A site that combines an exposed strand edge, a hydrophobic patch between helices and charges of both signs asks a binder to satisfy several kinds of chemistry at once. Here that site belongs to a type II toxin-antitoxin system RelE/ParE family toxin from Budviciaceae, and the binder is a 125-residue nanobody. All structures and binding outcomes described here come from computation, and none has been measured.

Target sequence: MKKRIIITEVAYRSLDVIEYYQALHHDVETAAIMTDSLLTESTNAIATDPSRYGFNQTAAENGLRLRQWFDEKQKHRVLFELAENNTIYIHLYCSTKQNLEQLLYQMLITA

Starting nanobody sequence: QVQLQESGGGLVQAGGSLRLSCAASGRYIGFFSLGWYRQAPGKEREFVATIDSDGDTYYADSVKGRFTISRDNAKNTVYLQMNSLKPEDTAVYYCAALNIINPDSDDDADAVLYWGQGTQVTVSS

The two are predicted to dock like this:
Amino acid sequence: MKKRIIITEVAYRSLDVIEYYQALHHDVETAAIMTDSLLTESTNAIATDPSRYGFNQTAAENGLRLRQWFDEKQKHRVLFELAENNTIYIHLYCSTKQNLEQLLYQMLITA
Amino acid sequence: QVQLQESGGGLVQAGGSLRLSCAASGRYIGFFSLGWYRQAPGKEREFVATIDSDGDTYYADSVKGRFTISRDNAKNTVYLQMNSLKPEDTAVYYCAALNIINPDSDDDADAVLYWGQGTQVTVSS
């Protein structure tokens, strides 16, 4: 039984950033395929069993209870929340090379 | 940025048929669930139908068996085929792009990230 997932606008914008940087090293079409796959793989895995994924410590230090998912190669992570209404909110995609604390801060101050 | 443009609304006799189209654009549009909501004068906007990126469809009980939602991913267009129309189907029909996977309820309106401008459907008796 797969859970409801809502992907925030911040999460979509964070995917755009990842795609931009991938396009610097690959062609535009390849970068798009990689981020499409990241979106599909993460949502399928998280919807199947969201509670198997542990909490992100950096988010916890900033007062957020966000779980994290990593792709197979551990190059990307997804921060998400399992809400009380059994809905999953995906808040952020980031490369493991990005400064997570800075990204979380920008997310918290809301654009 | 997602943009949604509805077309195909109009005036039709009860028992007739009408087909709505919604052209959608945007970077991740192929991933969005797309759907139709409607709002009759003086009433709340209500769910009609959605289709997810895998082609799975969901319908309000009031339209099951009469309406069919379909999707052309190559054109990023969603269609609503409305058959056996009734005067109570009269409403403004809105195309919606839903930021939700595995939708299952009337609460899906809160997951709508983008709305179209709407197209009027009027069913005369």
């Amino acid at each position: 039984m797969k859970k409801r997932i809502i992907i925030t606008e911040v999460a979509y914008r964070s995917l755009d950033v990842i795609e931009y940087y991938q396009a610097l090293h690959h062609d535009v079409e390849t970068a798009a395929i990689m981020t499409d796959s990241l979106l599909t793989e993460s949502t399928n895995a998280i919807a199947t069993d969201p509670s198997r994924y542990g909490f992100n410590q950096t988010a916890a230090e900033n007062g957020l209870r966000l779980r994290q998912w990593f792709d197979e190669k551990q190059k990307h992570r997804v921060l998400f929340e399992l809400a009380e209404n059994n809905t999953i909110y995906i808040h952020l995609y980031c490369s493991t090379k990005q400064n997570l604390e800075q990204l979380l801060y920008q997310m918290l101050i809301t654009a | 940025q997602v943009q949604l443009q509805e077309s195909g609304g109009g005036l039709v006799q009860a028992g007739g048929s009408l087909r709505l189209s919604c052209a959608a654009s945007g970077r991740y549009i192929g991933f969005f669930s797309l759907g139709w909501y409607r709002q009759a004068p003086g009433k709340e906007r209500e769910f009609v139908a959605t289709i997810d990126s895998d082609g799975d469809t969901y319908y309000a009980d009031s339209v099951k068996g009469r309406f069919t939602i379909s999707r052309d991913n190559a054109k990023n267009t969603v269609y609503l085929q409305m058959n056996s129309l009734k005067p109570e189907d009269t409403a403004v029909y809105y195309c919606a792009a839903l930021n939700i996977i595995n939708p299952d309820s009337d609460d899906d309106a809160d997951a709508v990230l983008y709305w179209g401008q709407g197209t009027q459907v009027t069913v005369s008796s």

Numbering runs sequentially along each chain, without an antibody scheme. Each design mutates the parent sequence, meaning the best nanobody so far.

The first design combines F31L and N99D. Binder F31, in CDR1, rests on target I7, L39 and T43, while N99, in CDR3, hydrogen-bonds to target Y12 and the I7 backbone. The variant is predicted to be a far worse binder than the parent sequence. No reliable complex emerges; a smaller hydrophobic group or a carboxylate beside the target backbone could be responsible.

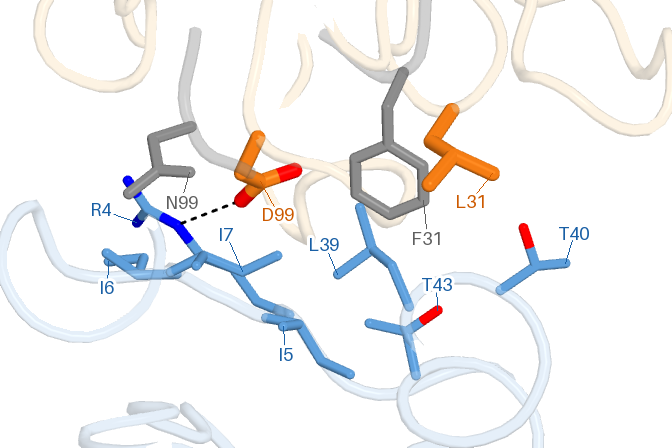
F31L and N99D near target I7, L39 and T43, with old side chains gray, new ones orange and target residues blue. These views use one predicted model apiece and draw its polar contacts as dashes; some don't hold up in repeat predictions, and the text doesn't count them.

I100P alters a CDR3 residue lying against target strand residues R4 and I6. There is reason to expect much weaker binding. The nanobody cannot be placed with confidence, perhaps because proline distorts the segment that follows the strand.

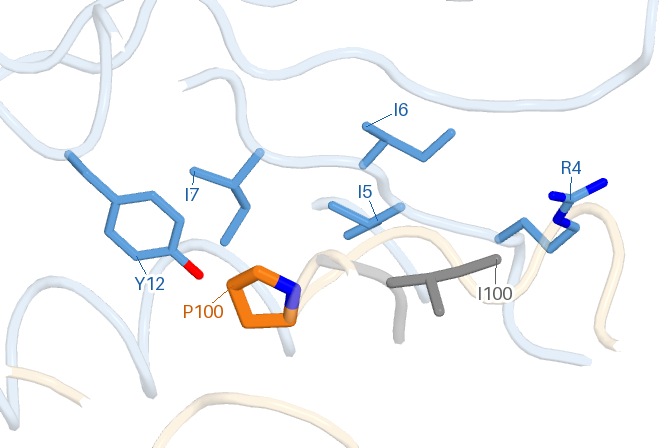
I100P, overlaid on the parent's pose, near target R4 and I6.

Y28V replaces a CDR1 ring that touches target Y12, L15 and L39 and hydrogen-bonds to target E19. Predicted affinity falls sharply. The binding mode becomes uncertain, and valine is probably too short to fill the space between these helices.

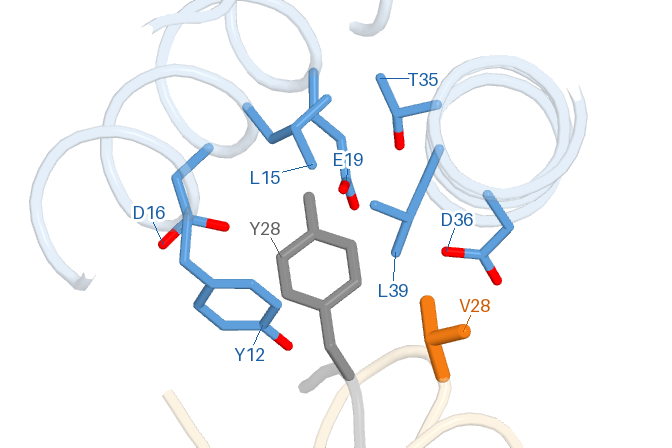
Y28V among target Y12, L15, E19 and L39.

Y28F removes only the hydroxyl from that ring, and the accompanying N102P replaces a CDR3 residue hydrogen-bonded to the target K3 backbone. Binding after these mutations is reduced, according to the model. With no dependable structure, the loss of either hydrogen bond and the rigidity of proline all remain possible causes.

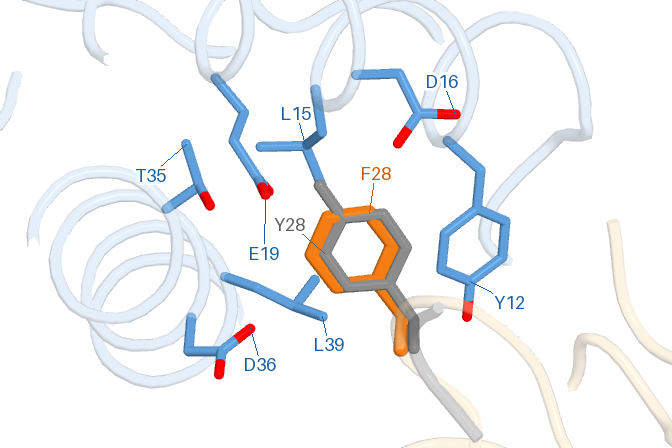
Y28F near target Y12, L15, E19 and L39.

L113I shifts the branch point of a CDR3 side chain touching target E9. The variant shows essentially unchanged predicted binding and is not retained. I113 makes no persistent contact, binder N99 loses its bond to target Y12, and binder F31 gains contact with target D36. The leucine contact apparently contributes little.

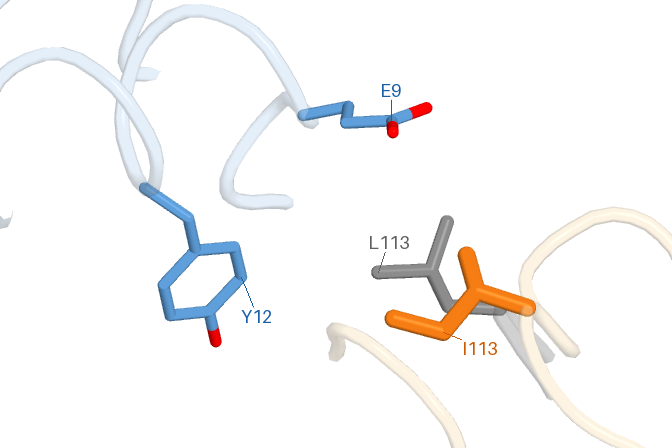
L113I beside target E9 and Y12.

F31D and D108G change the ring lying on target I7, L39 and T43 and the CDR3 aspartate paired with target R4. Applied to the parent sequence, they strongly disfavor modelled binding. No convincing pose remains, plausibly because a charge enters a hydrophobic patch while a salt bridge disappears.

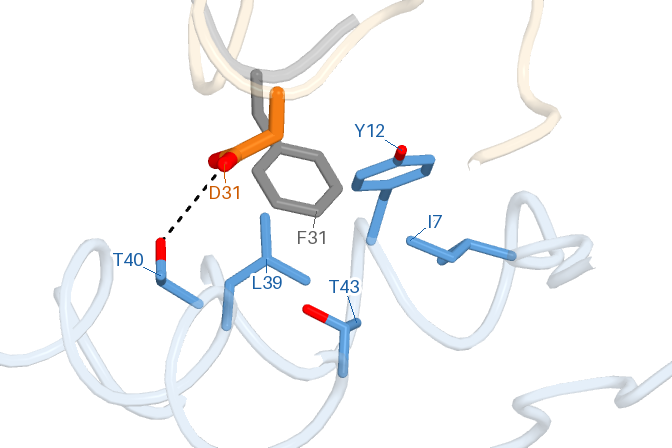
F31D facing target I7, L39 and T43.

I101L and D104R both lie in CDR3. Binder I101 pairs its backbone with target I5 and touches target I5 and T43, whereas D104 only grazes target R4. The variant is predicted to be a better binder and becomes the parent sequence. L101 keeps those contacts and adds target I7. R104 hydrogen-bonds to the target N85 backbone and lies against target R4 despite their like charges. Binder D52 and D56 gain salt bridges to target K2, while binder N99 releases target Y12. Fuller packing or the new polar contacts could explain the gain.

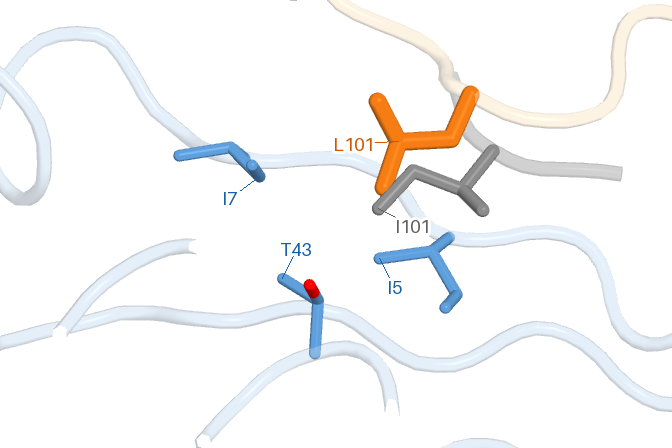
I101L near target I5, I7 and T43.

R27S is paired with D52I. Binder R27, in CDR1, forms salt bridges with target E19 and D36 and hydrogen bonds with target T35 and the A32 backbone; D52, in CDR2, pairs with target K2. Binding is expected to be much weaker. The complex is poorly defined, plausibly because both mutations remove complementary charges.

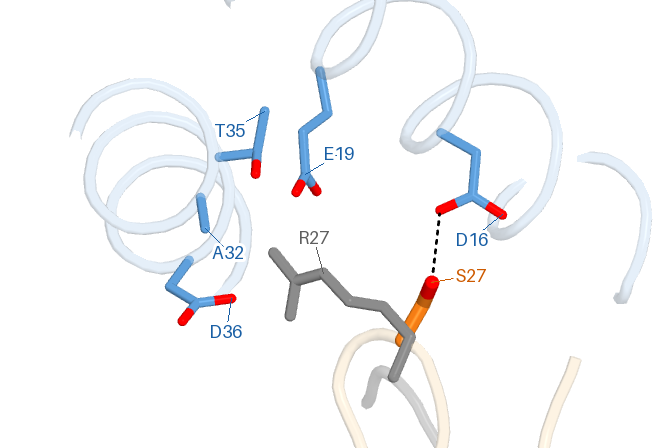
R27S near target E19, A32, T35 and D36.

N99L and R104N replace the asparagine bonded to the target I7 backbone and the arginine touching target R4 and N85. Computed affinity drops steeply, and no trustworthy pose is found. Leucine cannot offer a side-chain hydrogen bond to the strand, although losing the arginine may also matter.

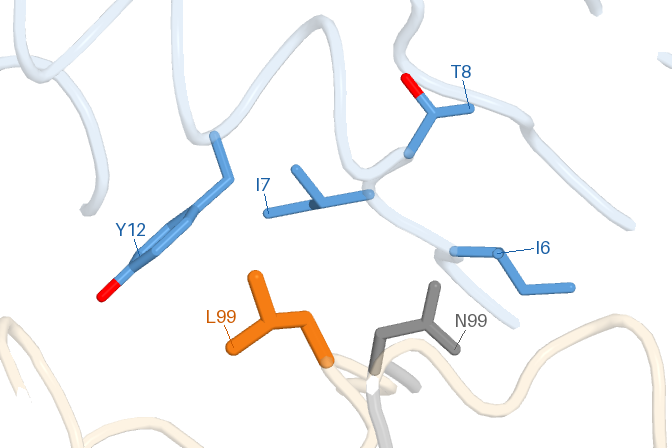
N99L beside target I6, I7, T8 and Y12.

D56S removes a CDR2 partner of target K2, while L101I restores isoleucine against target I5, I7 and T43. Modelled binding afterwards is about the same, and the parent sequence stands. I101 keeps the backbone pairing but packs only against target T43, and both salt bridges to target K2 vanish. Neither those bridges nor the extra leucine packing seems essential.

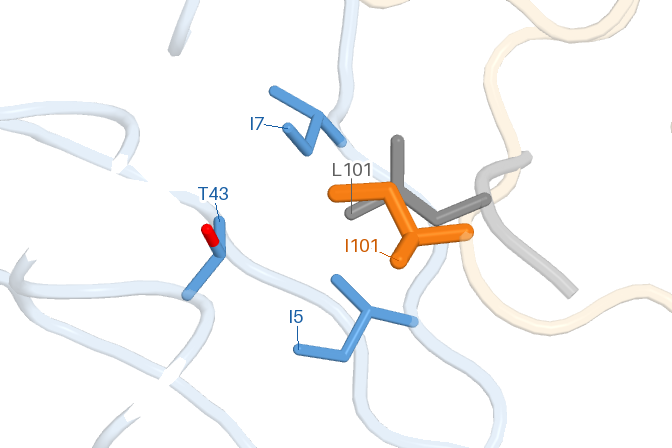
L101I near target I5, I7 and T43.

N99E, alone, changes the residue bonded to the target I7 backbone. The variant shows greatly reduced binding in the prediction and has no well-defined pose. A longer, charged group lacking the amide donor probably suits the strand edge poorly, consistent with the designs containing N99D and N99L.

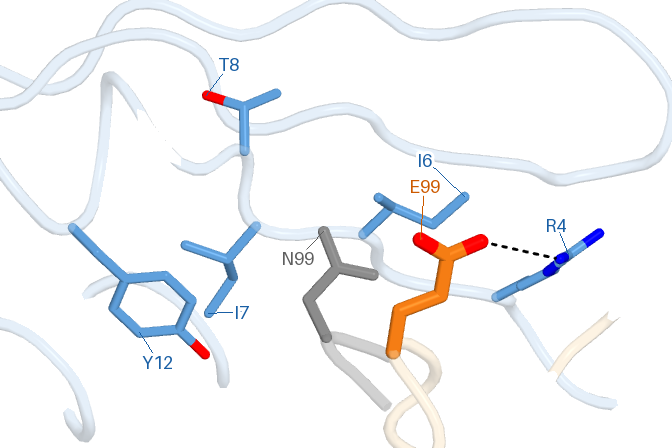
N99E near target R4, I6, I7 and Y12.

R27H exchanges the arginine spanning target E19 and D36. In the parent sequence, this mutation is predicted to disfavor binding heavily. No reliable arrangement is obtained, and histidine, shorter and mostly neutral, presumably cannot bridge both carboxylates.

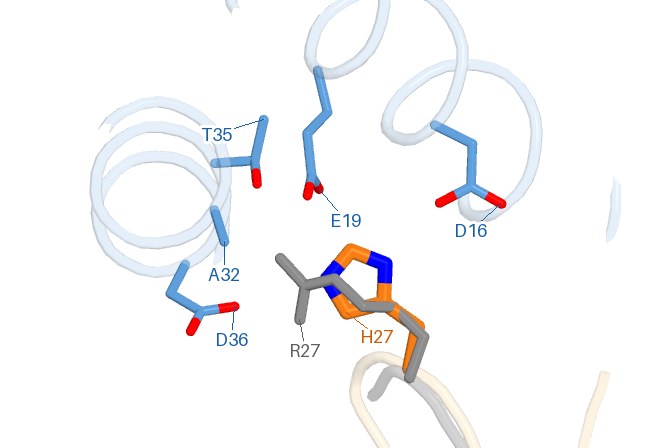
R27H facing target E19, T35 and D36.

F31Y adds a hydroxyl to a ring that, in this parent, contacts target L39. The result is a far worse predicted binder. Its contacts are unresolved, but the patch may lack room or a polar partner for the hydroxyl.

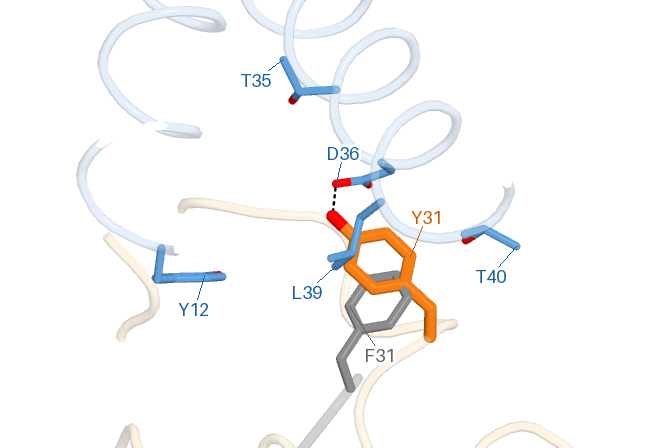
F31Y near target D36, L39 and T40.

R27S and R104T remove two arginines, one paired with target E19 and D36 and the other beside target R4 and N85. Expected affinity falls markedly, leaving no credible pose. Given the R27H result, losing R27 could suffice, though the share of R104T is unknown.

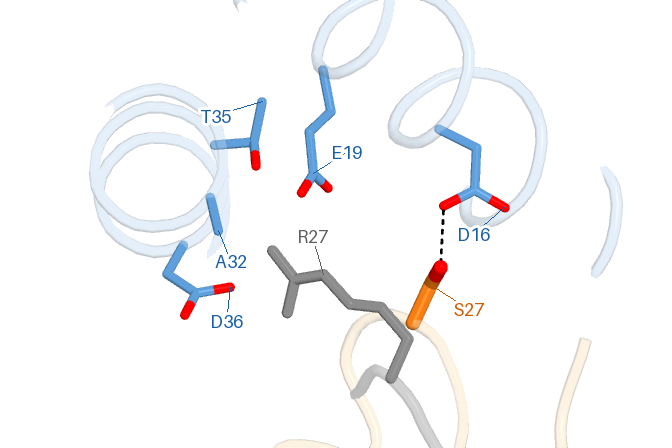
R27S beside target D16, E19 and D36.

Y28F and L101F place phenylalanine at positions touching target Y12, L15 and L39 and target I5, I7 and T43, respectively. Binding after this pair is computed to be reduced. Both rings keep those partners, so local contacts do not explain the decline. Elsewhere, the shifts include binder D52 parting from target K2 and binder R104 losing its packing against target R4.

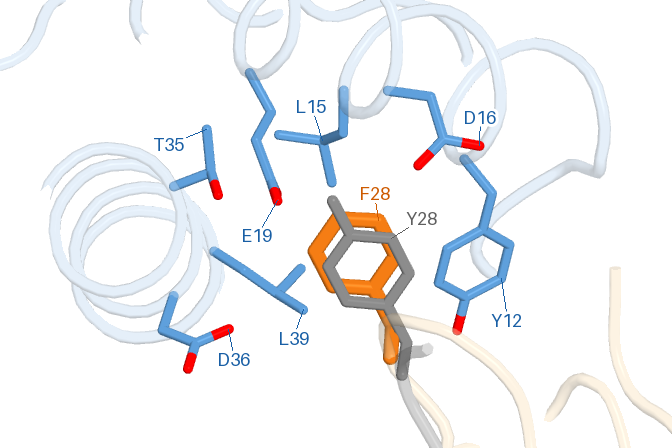
Y28F among target Y12, L15 and L39.

F32R replaces a CDR1 ring resting on target Y12. The variant shows greatly improved predicted binding and becomes the parent sequence. R32 still lies against target Y12 and adds a salt bridge to target E9, which also gains a hydrogen bond from binder Y114. Binder N99 loses its side-chain bond to target I7, while binder N102 gains one to the target I5 backbone. Arginine probably suits this position because it preserves packing while complementing the neighboring acid.

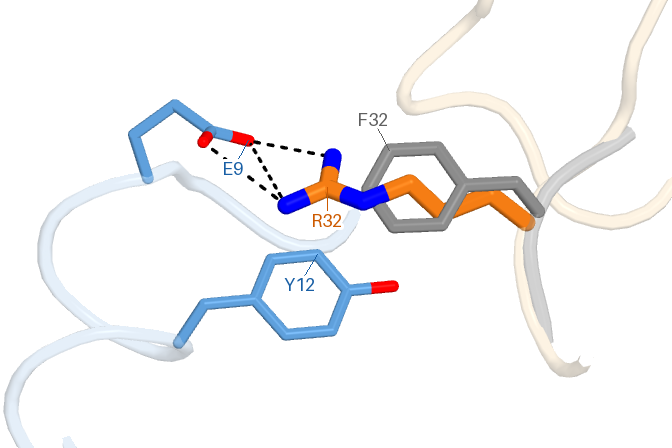
F32R beside target E9 and Y12.

A109R and L113K add positive charge to CDR3, where A109 has no stable target contact and L113 touches target E9. Together they favor binding in the model and are carried forward. R109 remains unengaged, and K113 touches target E9 without a salt bridge. Binder Y28 gains a hydrogen bond to target T35, while binder D107 loses a salt bridge to target R4. These contacts offer no clear explanation, though longer-range attraction to the target's acids may help.

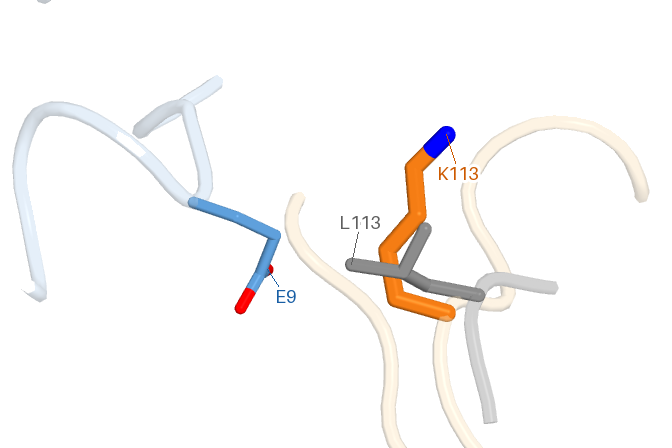
L113K next to target E9.

D108S removes a carboxylate that forms a salt bridge with target R4. The variant is predicted to be a worse binder than the parent sequence. S108 makes no lasting contact, and binder Y28 loses its bond to target T35. The missing charge pair is the likeliest cause.

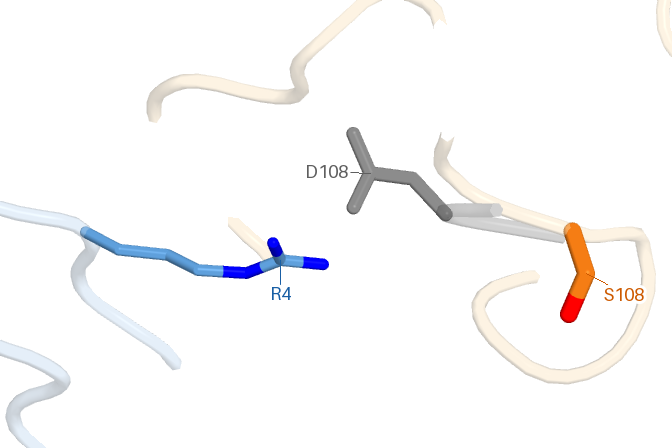
D108S near target R4.

The best design overall carries F32R, I101L, D104R, A109R and L113K. It is predicted to bind far better than the starting nanobody, through a confidently modelled interface.

Final sequence: QVQLQESGGGLVQAGGSLRLSCAASGRYIGFRSLGWYRQAPGKEREFVATIDSDGDTYYADSVKGRFTISRDNAKNTVYLQMNSLKPEDTAVYYCAALNILNPRSDDDRDAVKYWGQGTQVTVSS

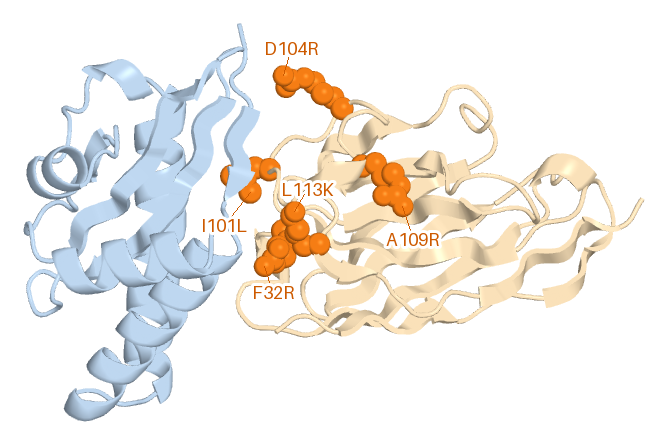
The final complex, with the target pale blue, the binder pale orange and side chains that differ from the start as orange spheres.

The predictions favor a binder that grips the helices with CDR1 and follows the strand edge with CDR3. In CDR1, they favor arginine at 27 for target E19 and D36, and arginine at 32 for target E9 and Y12. Tyrosine at 28 and phenylalanine at 31 cover the hydrophobic patch around target L39. In CDR3, they favor asparagine at 99, isoleucine at 100 and leucine or isoleucine at 101, supporting backbone pairing with target I5 and I7, plus aspartate at 108 for target R4. Basic residues at 104, 109 and 113 occur in improved designs, but none is isolated as the cause. The predictions argue against shortening or neutralizing R27, shrinking Y28, adding polarity at 31, placing acids or leucine at 99, introducing proline along the strand-pairing segment, and removing the charge at 108.